Client: The target is the methylated-DNA--protein-cysteine methyltransferase from Desulfobulbaceae: MKKHNNLTVTPLFSSKMSSPLGELTLITDNHTLVGINFPGDRARQDFAARATPIKAHTHHTPPLLCQAKTQLDEYFQGKRKIFDLPLRPQGTSFQQAVWACMQEIPFAETRSYGEIATALGNPNKARAVGGAANKNLLPIVIPCHRVIGSTGSLTGFAGGLHMKQFLLDMEKKIPHCIG

The starting binder is: MFFFFKRLLRARKLASPKEKEEYDYAYSLLNRVYNRMREKGEKYAKKQMKKLKKELLKAKNIKEVIKILQKWFKKL

Predicted structure:
């Protein structure tokens, strides 16, 4: 007998992968990638705790998690600049607009918080853009590390500024074209 | 490209719960279509996004938007 009793909760699953930034935790709802947690990211610990861990030895790892791990590995090896993953970042309309704008920033390029605010039609909201960037649950794939202060300063990142600096440096060292 | 994301988000706010799920799927699919275009080059992506925009403007509902995006996704 079917019951209509769980429309409010979508099951989440997690899996871990090694990276130059340490062990990452990837979180999926089986349809989209919904989170990437860095080591020591205590602010998102409750979200990750809702996910059921998938044991590494099982042969039933969701294809999406395999796809995400492969693409992230390729990114850290310098072989991938653009991700092809199904994403559904959840947040306020303003947050989602900021994240969409950040996704347009090309590999190895940066934008200021003010430039993002201007692109959104709200040039006076650079501080709010920074707040929205800080709430991004999908760092790397939604490239909040590519948003910096107008003077080049790094002002925040989910795993800490050293991880933000690492990502920026890595992207600068990888050739944009051959020729 | 941000313009299309903004339109989807605005329409989603007024949609029924069932329609909200369809808008969320369309958002994810549009993002993937755009990224596949960009993998082929930023100039190529700009040109292809113009063509996609023309098709999306003819769509009468979210289900037609999804069908257009699925077609583009498969060919890229």
């Amino acid at each position: 007998m079917k019951k209509h009793n769980n429309l409010t909760v979508t099951p989440l699953f997690s899996s871990k992968m090694s990276s130059p930034l340490g062990e990452l935790t990837l979180i999926t709802d089986n349809h989209t990638l919904v989170g990437i947690n860095f080591p020591g990211d205590r602010a998102r610990q409750d979200f990750a705790a809702r996910a059921t861990p998938i044991k590494a030895h099982t042969h039933h790892t969701p294809p999406l998690l395999c796809q995400a791990k492969t693409q992230l590995d390729e990114y850290f090896q310098g072989k991938r600049k653009i991700f092809d993953l199904p994403l559904r970042p959840q947040g306020t309309s303003f947050q989602q607009a900021v994240w969409a704008c950040m996704q347009e920033i090309p590999f190895a390029e940066t934008r200021s918080y003010g430039e993002i605010a201007t692109a959104l039609g709200n040039p006076n909201k650079a501080r709010a853009v920074g707040g929205a960037a800080n709430k991004n649950l999908l760092p790397i794939v939604i490239p909040c590390h590519r948003v910096i202060g107008s003077t080049g300063s790094l002002t925040g990142f989910a795993g800490g500024l050293h991880m933000k600096q690492f990502l920026l440096d890595m992207e600068k060292k990888i050739p944009h074209c051959i020729g | 490209m941000f313009f299309f994301f903004k339109r989807l988000l605005r329409a989603r706010k007024l949609a029924s719960p069932k329609e909200k799920e369809e808008y969320d799927y369309a958002y994810s699919l549009l993002n993937r279509v755009y990224n596949r275009m960009r993998e082929k080059g930023e100039k190529y992506a700009k040109k292809q996004m113009k063509k996609l925009k023309k098709e999306l403007l003819k769509a009468k509902n979210i289900k037609e938007v999804i069908k257009i995006l699925q077609k583009w996704f498969k060919k890229l």

Consultant: Every structure and binding effect here comes from a prediction model, not a laboratory measurement.

Client: Does changing the binder's M to T at position 1 and N to D at position 31 improve recognition?

Consultant: No, predicted recognition worsens sharply. In the parent, our best design so far, M1 grazes the target's E104 and N31, in helix 2, hydrogen bonds to the target's Q103. The variant has no reliable pose. Aspartate cannot donate a hydrogen bond as asparagine can, which may matter, but either substitution could be responsible.

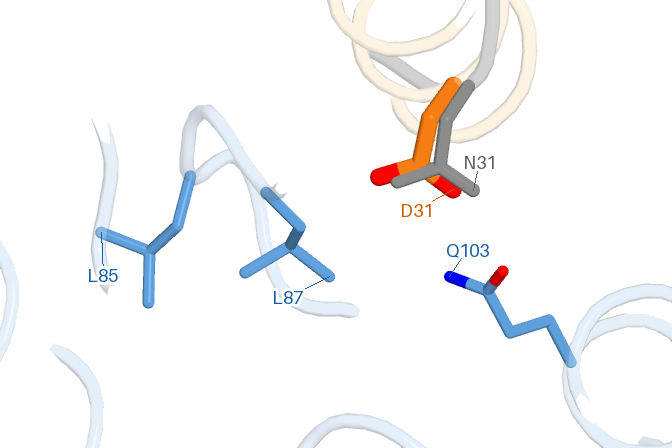
N31D laid onto the parent's pose near target L85, L87 and Q103, with the old side chain gray, the new one orange and target residues blue. These views use one predicted model apiece and draw its polar contacts as dashes; some don't hold up in repeat predictions, and the text doesn't count them.

Client: True or false: S to T at position 28 weakens binding.

Consultant: True, it is predicted to become far weaker. The binder's S28 hydrogen bonds to the backbone of target loop residue L87. Threonine keeps the hydroxyl, yet the model cannot place this variant confidently. Its extra methyl may fit poorly in this parent.

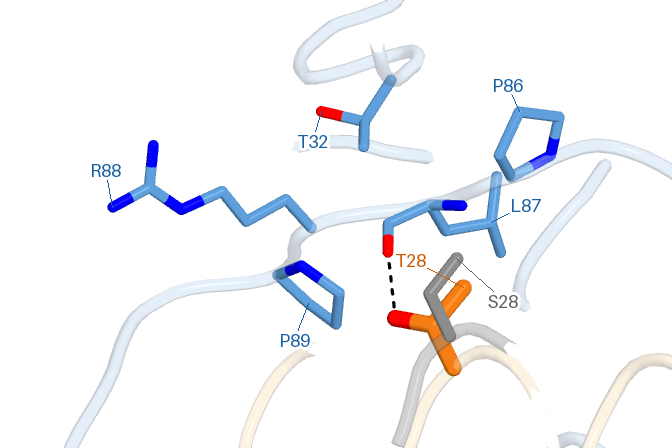
S28T beside target P86, L87 and R88.

Client: Should I expect a boost from F to L at position 2, R to I at 12 and E to D at 42?

Consultant: No, expect a steep decline. The parent's F2 rests against target A97 and L120, its R12 sits near the like-charged target R88, and its E42 skims target P106. Despite removing that possible repulsion, the variant has no dependable pose, and I cannot apportion blame.

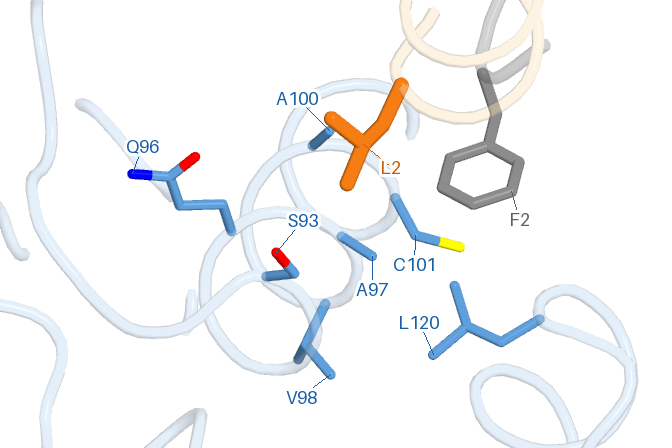
F2L laid onto the parent's pose near target A97, A100 and L120.

Client: Does K to F at position 6, with R to L at 38, improve recognition?

Consultant: No, modelled recognition is much worse, with no convincing pose. The parent's K6 only brushes target L120, while R38 hydrogen bonds to the backbone of target Q103. Leucine's side chain cannot make that bond, a plausible cost, though F6 may contribute.

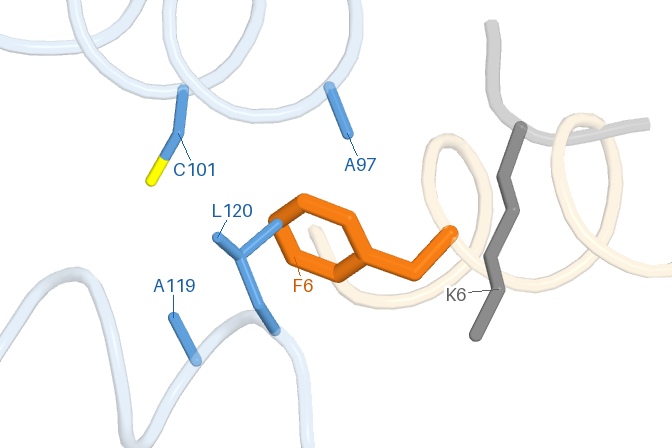
K6F near target A97, C101, A119 and L120.

Client: True or false: F to Q at position 5, R to I at 32 and R to H at 38 weaken binding.

Consultant: True, predicted binding falls heavily and the pose becomes uncertain. The parent's F5 lies against target A100, and R32 runs along target D84, L85 and P86, forming a salt bridge with D84. Isoleucine lacks that charge, and histidine may not reach the backbone R38 bonds to. Any of the three could matter.

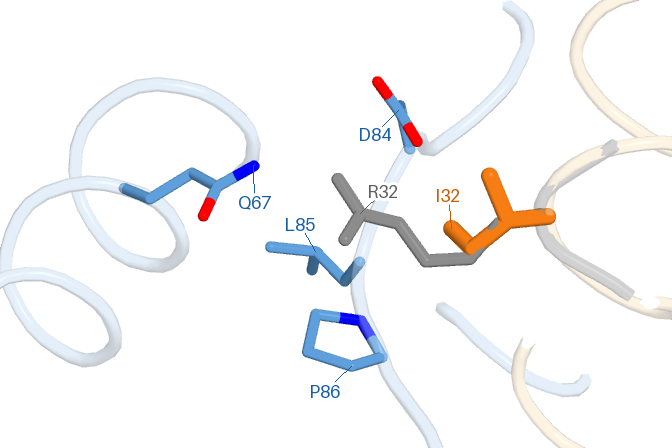
R32I laid onto the parent's pose near target D84, L85 and P86.

Client: Should I expect F to L at position 2, alone, to boost binding?

Consultant: Yes, a boost is likely, and this becomes the parent. L2 keeps phenylalanine's contacts with target A97 and L120, although the backbone hydrogen bond to E104 drops out. The binder's R38 also gains contact with target I82. Leucine may fit this hydrophobic patch more easily, and the earlier triple variant probably suffered from its other substitutions.

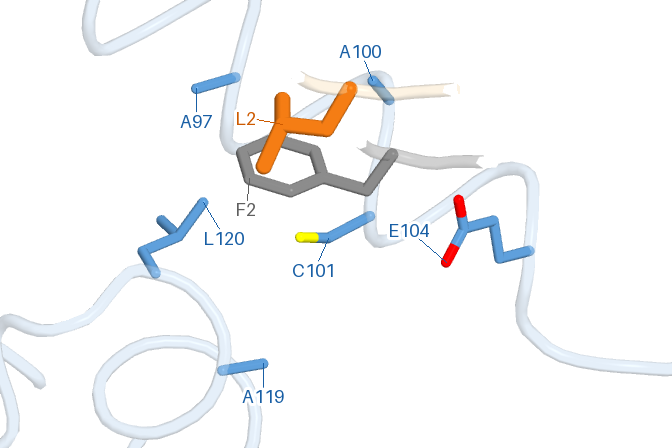
F2L near target A97, E104 and L120.

Client: Does K to H at position 6, with E to Q at 39, improve recognition?

Consultant: Yes, predicted recognition improves, and both carry forward. H6 loses lysine's faint touch on target A97. Q39 still leans on target I82 but gives up glutamate's salt bridge with R80, while the binder's L2 gains target A100. That salt bridge seems dispensable, though the contacts do not clearly explain the gain.

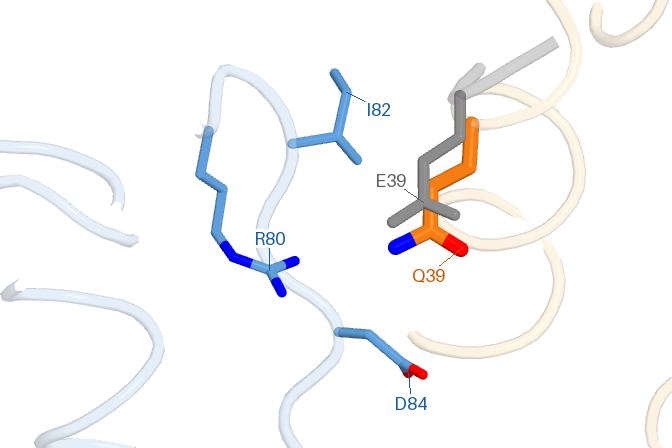
E39Q near target R80, I82 and D84.

Client: True or false: Y to S at position 27 and R to E at 38 weaken binding.

Consultant: True, the model finds it far weaker, with no trustworthy pose. The parent's Y27 touches target P89 and hydrogen bonds to Q103, and serine is probably too short for either. Glutamate at 38 cannot donate arginine's bond to the Q103 backbone and brings negative charge near target E104. Either could hurt.

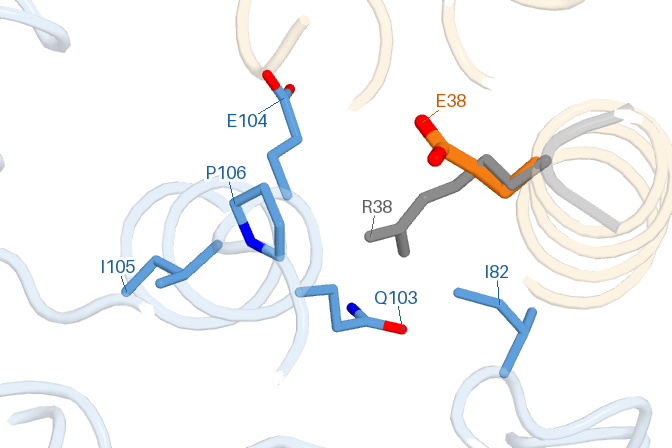
R38E laid onto the parent's pose near target I82, Q103 and E104.

Client: Should I expect a boost from R to E at position 32, R to L at 38 and E to D at 42?

Consultant: No, expect a large decline, again without a settled pose. E32 would face target D84 with a like charge where there was a salt bridge, and L38 forfeits the bond to target Q103. The parent's E42 only grazes target I82 and P106, so I suspect losing the arginines, without proof.

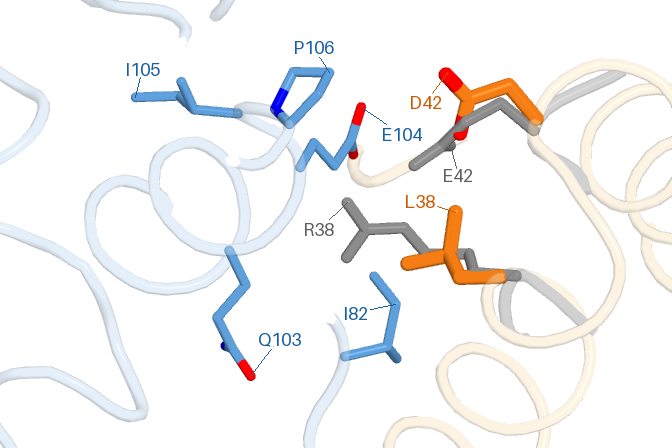
R38L and E42D laid onto the parent's pose near target I82, Q103 and P106.

Client: Does D to E at position 24 improve recognition?

Consultant: No, predicted recognition is essentially unaffected, so the parent keeps D24. Both acids lie against target R88 and form a salt bridge with it, suggesting the extra length is tolerated. The binder's R38 loses its contact with target I82, at little apparent cost.

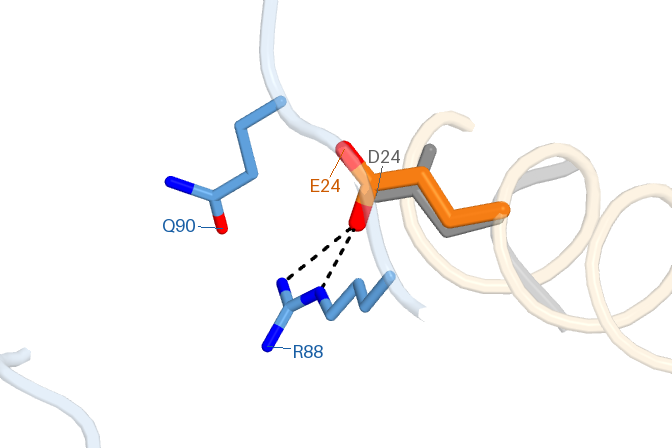
D24E near target R88 and Q90.

Client: True or false: R to E at position 10, Y to K at 27 and R to K at 32 weaken binding.

Consultant: True, it is predicted to be much weaker, and no firm pose emerges. The parent's R10 has no steady target contact. K27 removes the ring against target P89 and adds positive charge near R88. K32 keeps its charge but may not reproduce arginine's fit along target D84 to P86. Their effects cannot be separated.

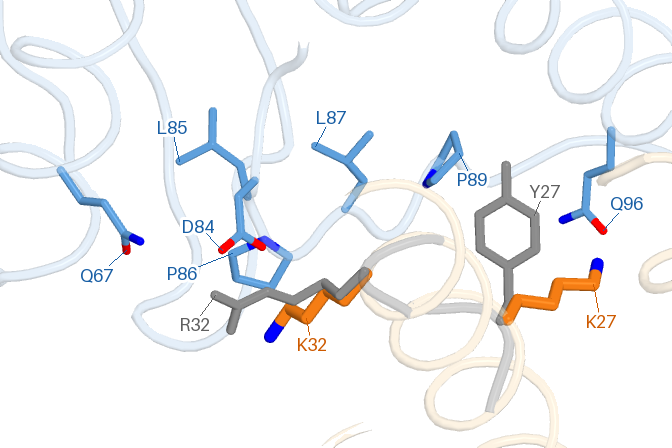
Y27K and R32K laid onto the parent's pose near target D84, P86 and P89.

Client: Should I expect a boost from F to V at position 5, R to K at 7 and R to M at 10?

Consultant: Yes, a boost is likely, and all three join the parent. F5 no longer touches the target steadily, whereas V5 sits against target A100, and the binder's L2 shifts from A100 to A97. Positions 7 and 10 have no lasting target contact before or after. Valine may seat helix 1 better, but its contribution is not isolated.

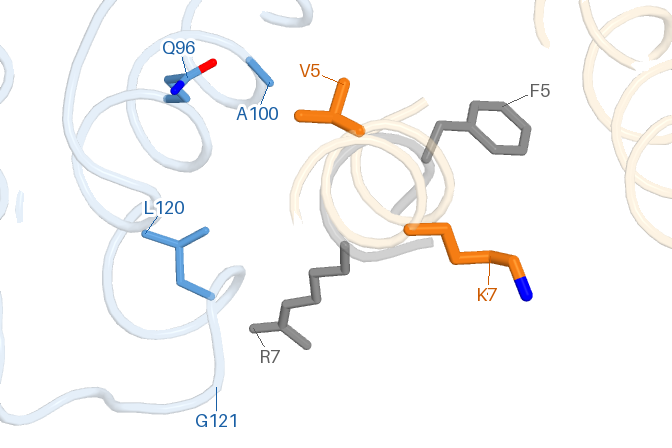
F5V and R7K, with target Q96, A100 and L120.

Client: Does F to Y at position 3, with Y to L at 27 and S to T at 28, improve recognition?

Consultant: Yes, computed recognition improves, making this the parent. Position 3 remains without steady target contact. L27 keeps tyrosine's contact with target R88 but drops P89. T28 retains the bond to the L87 backbone and adds packing against P86. Elsewhere, L2 trades target A97 for C101, and D24 loses its salt bridge with R88. Threonine alone fared badly earlier, so its effect seems to depend on context, perhaps on a smaller neighbour at 27.

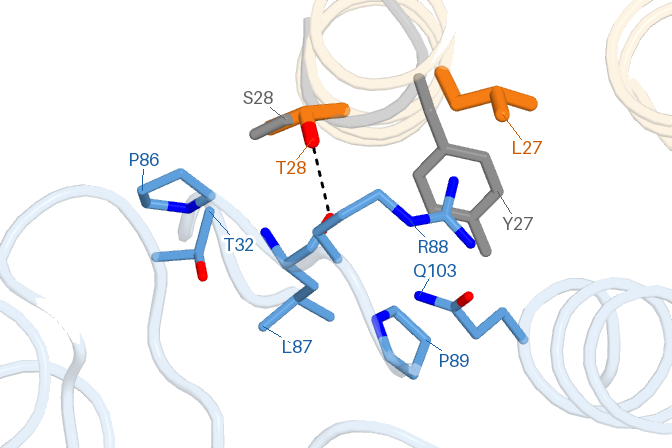
S28T and Y27L near target P86, L87, R88 and P89.

Client: True or false: D to Y at position 24 and Q to F at 39 weaken binding.

Consultant: True, predicted binding is far weaker. Y24 keeps target R88 and adds Q90, while F39 keeps I82 and adds D84. Helix 1 shifts its contacts: L2 leaves target C101 and L120 for Q103 and E104, Y3 reaches C101, and V5 loses A100. The rings may suit these charged surroundings poorly, despite touching more of the target.

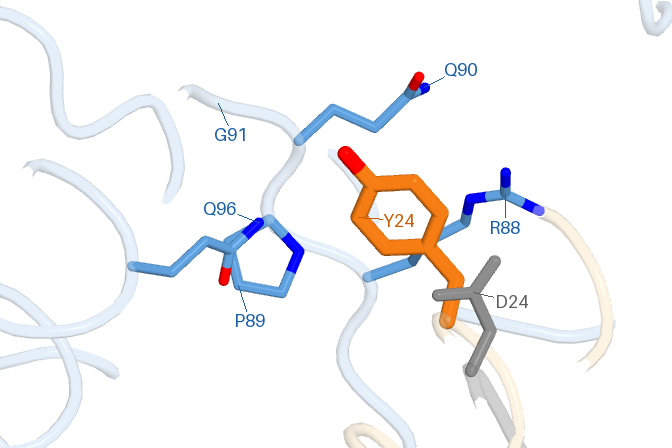
D24Y near target R88, P89 and Q90.

Client: Should I expect L to F at position 27 to boost binding?

Consultant: No, expect a decline. L27 rests against target R88, whereas F27 makes no steady target contact. The rigid ring may not fit as leucine does in this parent.

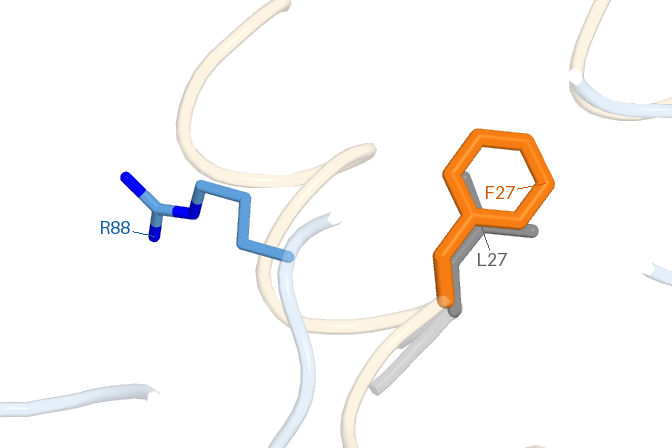
L27F with target R88.

Client: Does A to S at position 15, with Y to F at 34, improve recognition?

Consultant: No, modelled recognition hardly moves, and the parent stays. Neither residue at loop position 15 steadily touches the target. F34 lies against target E104 as Y34 does, so the hydroxyl seems unnecessary. L2 and V5 shift as they do in the Y24 and F39 variant, while Y3 meets target A97, so that rearrangement alone probably does not explain that variant's decline.

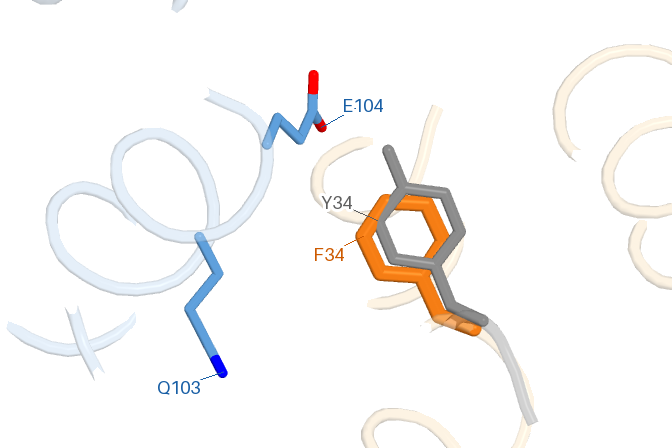
Y34F near target Q103 and E104.

Client: Which design is best overall?

Consultant: The current parent, predicted to bind far better than the start, with a confidently modelled interface. It carries L2, Y3, V5, H6, K7, M10, L27, T28 and Q39: MLYFVHKLLMARKLASPKEKEEYDYALTLLNRVYNRMRQKGEKYAKKQMKKLKKELLKAKNIKEVIKILQKWFKKL

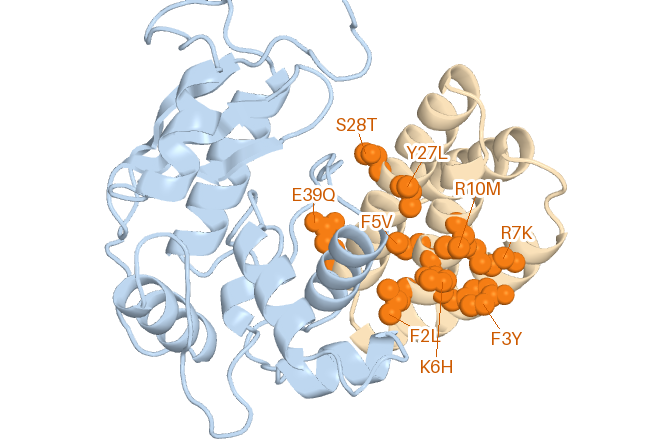
The final complex, with the target pale blue, the binder pale orange and side chains that differ from the start as orange spheres.

Client: What does this target want from a binder?

Consultant: The predictions favor aliphatic side chains on binder helix 1: L2 against target C101 and L120, V5 against A100 and L9 against Q96.

On helix 2, they favor hydrogen bonding and positive charge along the target's I82 to R88 loop and at Q103. T28 and N35 bond to the backbones of target L87 and F83, N31 and R38 bond to target Q103, and R32 and R36 pair with target D84. Beside target R88, either acid serves at 24, and leucine beats phenylalanine at 27. Either tyrosine or phenylalanine seems acceptable at 34.

They argue against replacing N31, R32 or R38, or putting rings at 24 and 39, although those changes all come in combinations. Threonine at 28 is favored only in a later design that also has L27, so avoid assuming it helps by itself.